Shaping a minibinder against a DUF3168 protein

A phenylalanine stands out on one helix of the target, a DUF3168 domain-containing protein from an Acidobacteriaceae bacterium. Around it lie small nonpolar side chains, several acids and amides, and the ends of neighbouring loops. An 87-residue minibinder faces this site with its second and third helices. Every structure and binding outcome described here is computed, not measured.

Target sequence: MLPLTILAAQKLSNLLTIRDTLQQQIAELAAACNLNIPTIASTQIVLSSASPDISDKSIQLTYPRVCLYSEAAKNLQTEKFRSLSGTIAVIAEVWASANLVTDSDQWIHFYVEALTDVLRQNIGDWGDGFFFSGIYDVQFQAPKAGGLGFVQSAKVTCNLNVSLN

Starting binder: SEEELRALLRRLERAPPEERMGIERRIARILADQIIQAYRAYRAARAAAGGDGGSPELERLLAELRQKAKRAREVLRRIEELERERQ

Predicted structure:
Amino acid sequence: MLPLTILAAQKLSNLLTIRDTLQQQIAELAAACNLNIPTIASTQIVLSSASPDISDKSIQLTYPRVCLYSEAAKNLQTEKFRSLSGTIAVIAEVWASANLVTDSDQWIHFYVEALTDVLRQNIGDWGDGFFFSGIYDVQFQAPKAGGLGFVQSAKVTCNLNVSLN
Amino acid sequence: SEEELRALLRRLERAPPEERMGIERRIARILADQIIQAYRAYRAARAAAGGDGGSPELERLLAELRQKAKRAREVLRRIEELERERQ
């Protein structure tokens, strides 16, 4: 059995990758806007807290990327004898790189919109004792030199309620 | 905001060359926010219609979204031109 913090990140990964959901959400946004927004394929969504290596020689394979990991477990308590309840904060960290800072800045906002749109469509029971209440946070990071010229990221924090018996 | 966007566009008309890149980047950011807001309005209207496309209201919202996106592409093009001039 996987640890709860790993299983929580897997739940978010499944949500974004089953039937290429995030990829399709980005494509719908790009088509509606008539914008050329680089896709995020399901193979670019990984269970890792490791930042993409800015000096990675295979930059096209590195960006864009979504890194999924659990950042915190809050109030995990044994109730009565063996039930477990609490909250796990799962991070979806979106990374974009472009040769113009304005491009990466624009894409990161659109990627976050697509991702949070998926979250808003999937409030409720995620199975195995995980429940998404619809509470999430977004934090944008300032662009940095690296990658194709500029690298930018954003963290989407998905708060999952845990209740196991 | 729309107020800030209009003020930046007026500043851009009179801006010396060294200020133009900064002003264009701020304009691009505001347009990105406007695109997201317009997209949310479009998505909400589409969801309320049960996914039925082709209503006059949905067509109007989509056209509005695409007009904002067109403005953003023009700003990005000008930013590319300014970057080449800075050589």

At the outset, the binder's Ile35 and Ile36 cover that phenylalanine, Phe110. Each step is compared with the parent sequence, meaning the best design up to that point.

Step 1 changes the binder's arginine 43 to phenylalanine. The arginine forms a salt bridge with the target's Asp117. The variant is predicted to bind far worse, and the model cannot place it reliably. A large nonpolar ring probably makes a poor neighbour for an acid that prefers water or a polar partner.

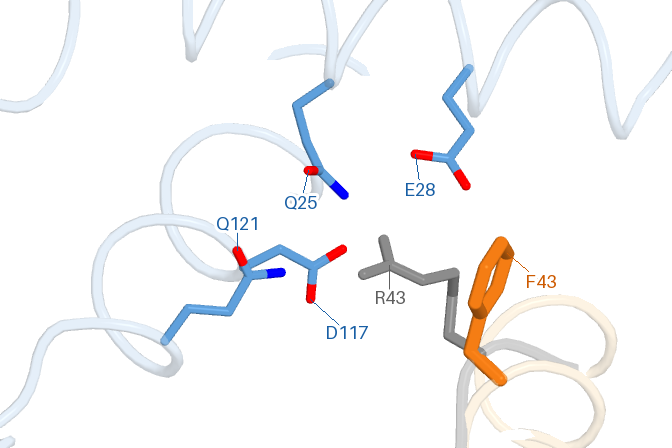
Arginine 43 to phenylalanine near the target's Gln25, Glu28, Asp117 and Gln121, with the old side chain gray, the new one orange and target residues blue. These views use one predicted model apiece and draw its polar contacts as dashes; some don't hold up in repeat predictions, and the text doesn't count them.

Step 2 changes arginine 29 to asparagine in the binder's second helix, where the arginine only grazes the target's Asp105 and His109. By the model, this variant is much less likely to bind, and no dependable complex emerges. Such faint contacts do not explain so large a loss.

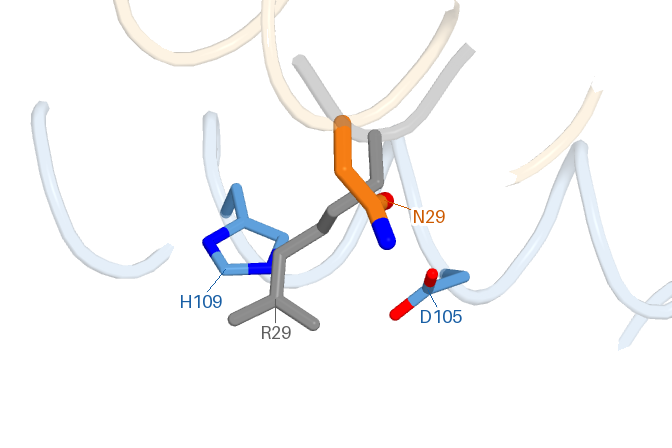
Arginine 29 to asparagine, with the target's Asp105 and His109.

Step 3 combines tyrosine 39 to histidine with leucine 65 to valine. The tyrosine rests on the target's Leu29 and Ala32, the leucine on its Ala32 and Cys33. Together the changes are predicted to destabilize the complex severely, leaving its arrangement uncertain. Both shrink side chains over one nonpolar patch, which may loosen the fit, but their effects cannot be separated.

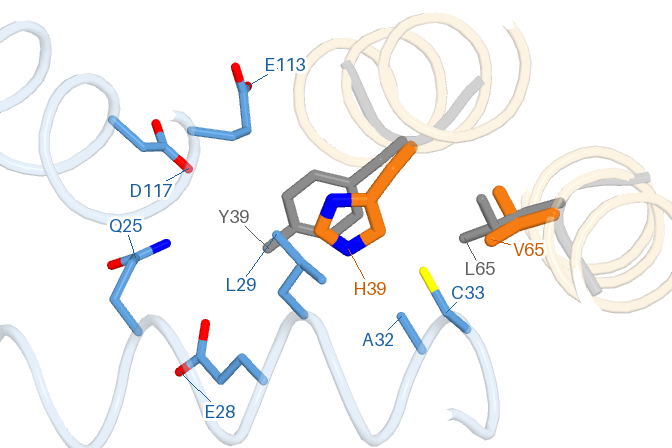
Tyrosine 39 to histidine and leucine 65 to valine, laid onto the parent's pose near the target's Leu29, Ala32 and Cys33.

Step 4 changes arginine 43 to leucine, replacing the binder's partner for the target's Asp117. This is predicted to impair binding greatly, with no trustworthy placement. Leucine, like phenylalanine, may bring too much nonpolar bulk to a polar spot.

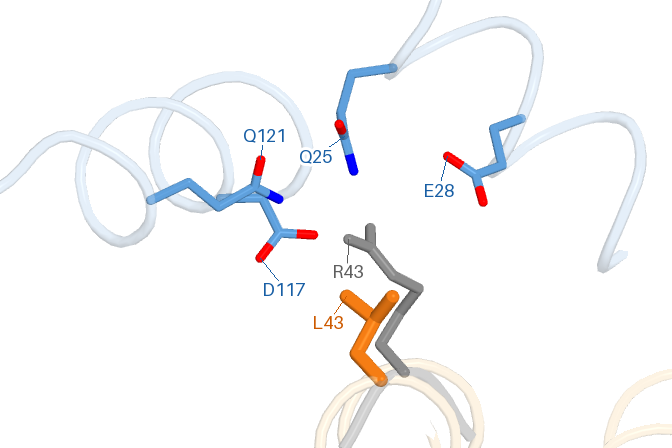
Arginine 43 to leucine, with the target's Gln25, Glu28, Asp117 and Gln121.

Step 5 pairs tyrosine 39 to alanine with leucine 76 to methionine. The tyrosine covers the target's Leu29 and Ala32, while the leucine meets its Thr102. The pair is predicted to bind much worse, and the model settles on no convincing complex. Removing the ring could leave a hollow, though the methionine may share the blame.

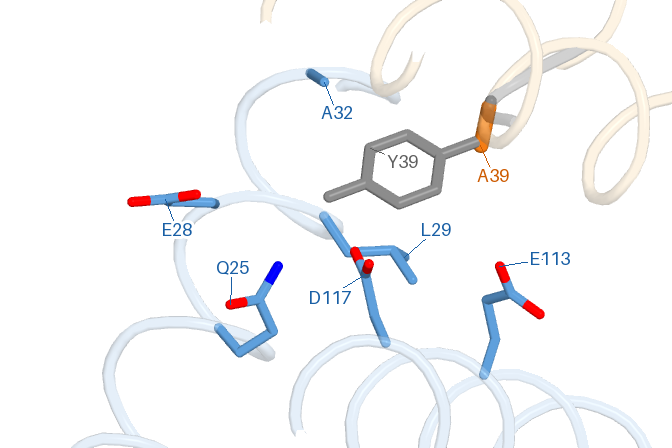
Tyrosine 39 to alanine, laid onto the parent's pose near the target's Leu29 and Ala32.

Step 6 changes arginine 66 to tyrosine in the binder's third helix. The arginine hydrogen-bonds to the backbone of the target's Ala31 and Ala32 and lies against its Ala32 and Cys33. The model rates the variant far less likely to bind and cannot position it with confidence. Backbone carbonyls at the end of a helix suit a flexible, positive hydrogen-bond donor, which a stiff ring probably cannot imitate.

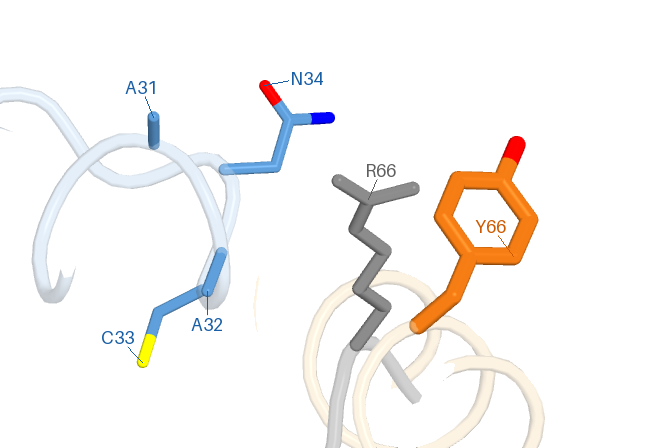
Arginine 66 to tyrosine, with the target's Ala31, Ala32, Cys33 and Asn34.

Step 7 joins arginine 46 to tyrosine with arginine 66 to leucine. The first arginine pairs with the target's Glu28, and the second holds the backbone of its Ala31 and Ala32. A large destabilization of the complex is predicted, with no reliable geometry. Neither new residue is charged, and leucine's side chain cannot hydrogen-bond, so either change could be responsible.

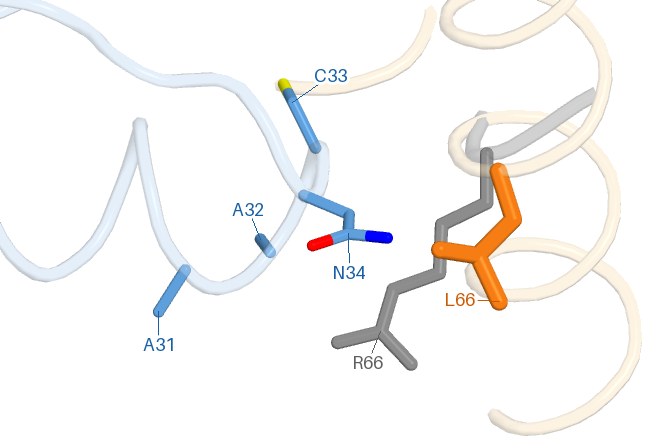
Arginine 66 to leucine, laid onto the parent's pose beside the target's Ala31, Ala32, Cys33 and Asn34.

Step 8 changes arginine 43 to lysine and arginine 86 to asparagine. Arg43 bridges to the target's Asp117, whereas Arg86 has no lasting contact with the target. This design is predicted to bind far better and becomes the parent sequence. Lys43 keeps the salt bridge and adds a hydrogen bond to the target's Gln25, and the binder's Arg29 now leans on the target's His109. Asn86 remains out of steady contact. The slimmer lysine may fit this polar spot more easily, but neither change is tested alone.

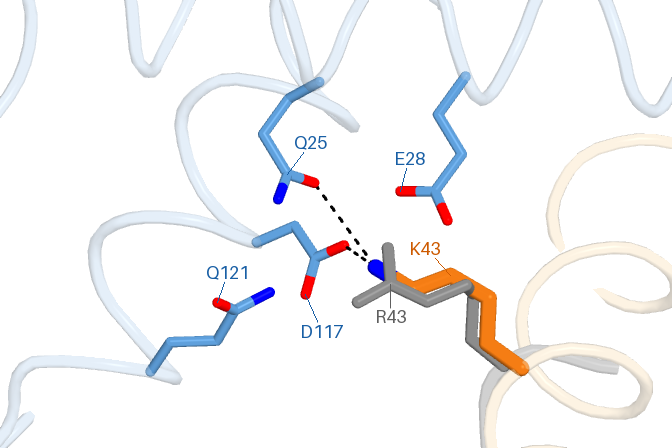
Arginine 43 to lysine, with the target's Gln25, Glu28, Asp117 and Gln121.

Step 9 changes the binder's leucine 62 to phenylalanine, at a position that sits against the target's Ala32. Binding is predicted to be badly impaired, and the binder's placement becomes doubtful. The ring may be too bulky where the binder's Tyr39, Leu65 and Arg66 already crowd the same alanine.

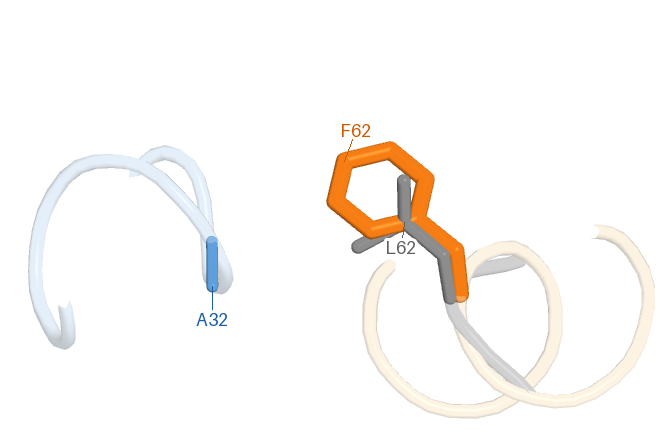
Leucine 62 to phenylalanine, laid onto the parent's pose by the target's Ala32.

Step 10 changes tyrosine 39 to asparagine, replacing the ring over the target's Leu29 and Ala32. The variant is far less likely to bind, by the model, which finds no credible arrangement. This lone change suggests that the patch needs broad nonpolar cover, consistent with the histidine and alanine variants.

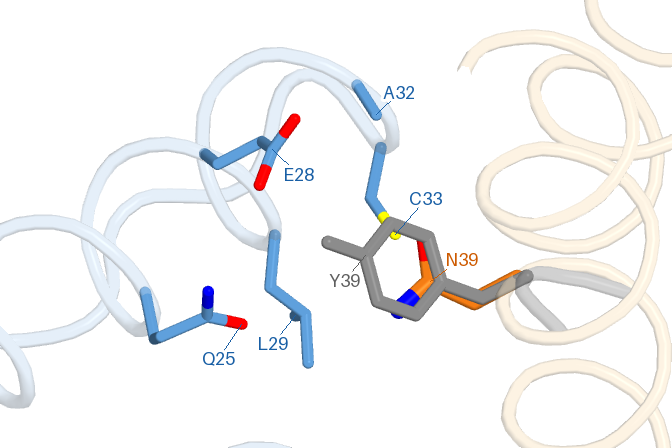
Tyrosine 39 to asparagine, laid onto the parent's pose near the target's Leu29, Ala32 and Cys33.

Step 11 combines aspartate 33 to asparagine with glutamate 80 to serine. The aspartate just brushes the target's His109, and the glutamate lies against its Leu100. The result is predicted to bind worse. Asn33 makes no persistent contact, and Ser80 scarcely reaches the leucine. Losing the glutamate's carbon chain may matter, although the two changes also remove negative charge.

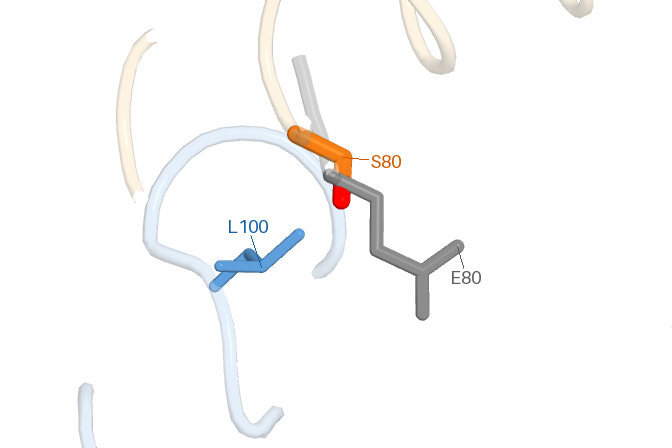
Glutamate 80 to serine, with the target's Leu100.

Step 12 changes the binder's alanine 72 to serine. The alanine is only just within reach of the target's Gln106. The change is predicted to stabilize the complex and joins the parent sequence. Ser72 hydrogen-bonds to Gln106, which also gains a hydrogen bond with the backbone of the binder's Ala28 and contact with the binder's Ala32. The small hydroxyl probably helps hold the glutamine between the two binder helices.

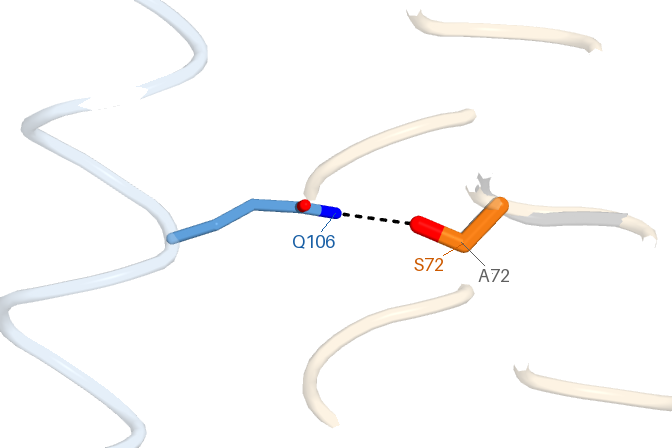
Alanine 72 to serine, with the target's Gln106.

Step 13 changes arginine 73 to lysine. In the current parent sequence, the arginine rests on the target's Leu35. The lysine is predicted to improve binding and is carried forward. It keeps that contact and hydrogen-bonds to the backbone of the target's Asn34, as the arginine did in the starting design. Its amine may reach the loop more comfortably, apparently outweighing a lost salt bridge between the binder's Arg29 and the target's Asp105.

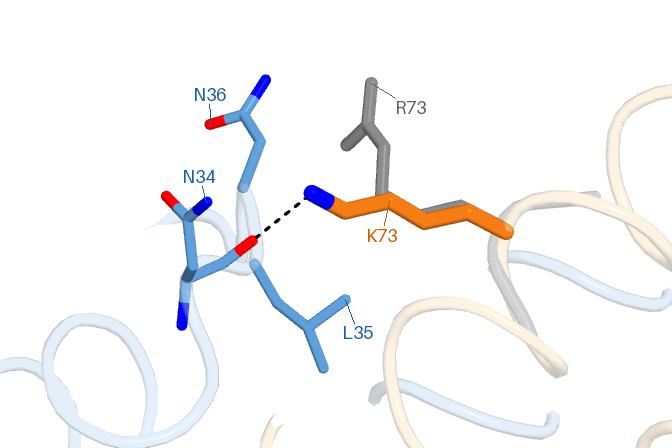
Arginine 73 to lysine, with the target's Asn34, Leu35 and Asn36.

Step 14 changes lysine 73 to glutamine, replacing the contact with the target's Leu35 and the bond to its Asn34 backbone. By the model, the variant is less likely to bind. Gln73 still meets Leu35 but loses the hydrogen bond, perhaps because it is shorter and uncharged. The binder's Ala28 also lets go of the target's Gln106, and the binder's Ala32 leaves Phe110. The return of the Arg29 salt bridge does not seem to compensate.

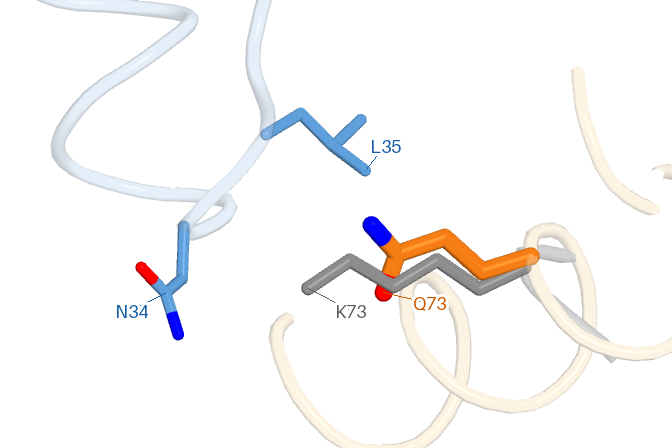
Lysine 73 to glutamine, with the target's Asn34 and Leu35.

Step 15 changes lysine 43 to serine. The lysine links the target's Gln25 and Asp117. The variant is predicted to bind about equally well, and the parent sequence stays. Ser43 has no stable target contact, so the salt bridge appears dispensable in this background. Phenylalanine and leucine may therefore have suffered more from their nonpolar bulk than from the missing charge.

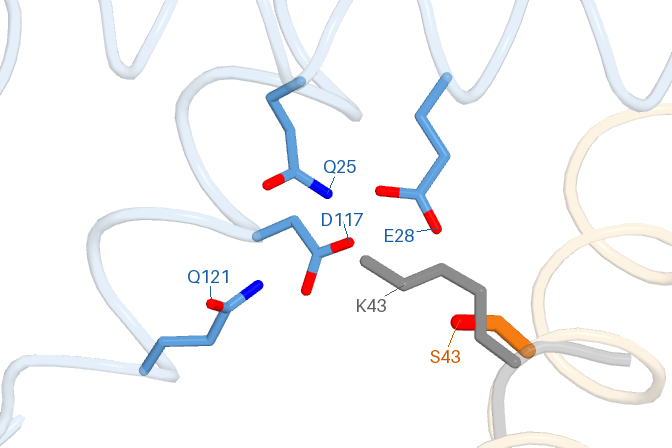
Lysine 43 to serine, with the target's Gln25, Glu28, Asp117 and Gln121.

The best design comes from step 13 and carries Lys43, Ser72, Lys73 and Asn86. It is predicted to bind far better than the start, with a confidently modelled interface.

Final binder: SEEELRALLRRLERAPPEERMGIERRIARILADQIIQAYRAYKAARAAAGGDGGSPELERLLAELRQKAKRSKEVLRRIEELERENQ

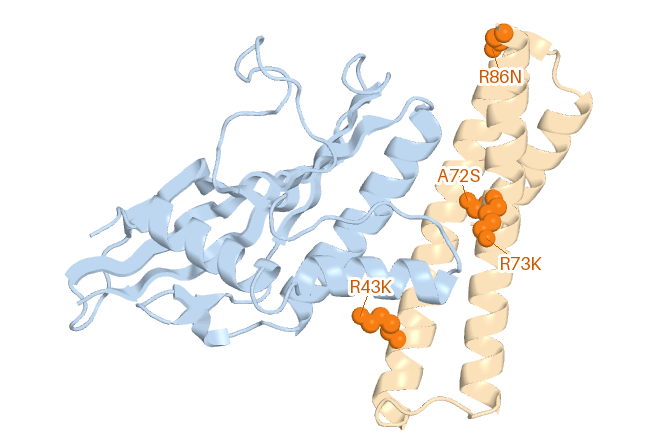
The final complex, with the target pale blue, the binder pale orange and side chains that differ from the start as orange spheres.

The predictions favor close nonpolar cover on this target: binder Tyr39, Leu62 and Leu65 over its Leu29, Ala32 and Cys33, and the untested Ile35 and Ile36 over its Phe110. They also favor long, positive donors for exposed target backbone, with arginine at binder position 66 and lysine at 73, and a small hydroxyl at 72 for the target's Gln106. Binder position 43 does well with a polar residue, either lysine or serine. Arg29 is worth keeping, as are, on weaker evidence from paired changes, Arg46 and Glu80. The model disfavors nonpolar bulk at 43, a ring at 62 or 66, glutamine at 73 and a smaller side chain at 39.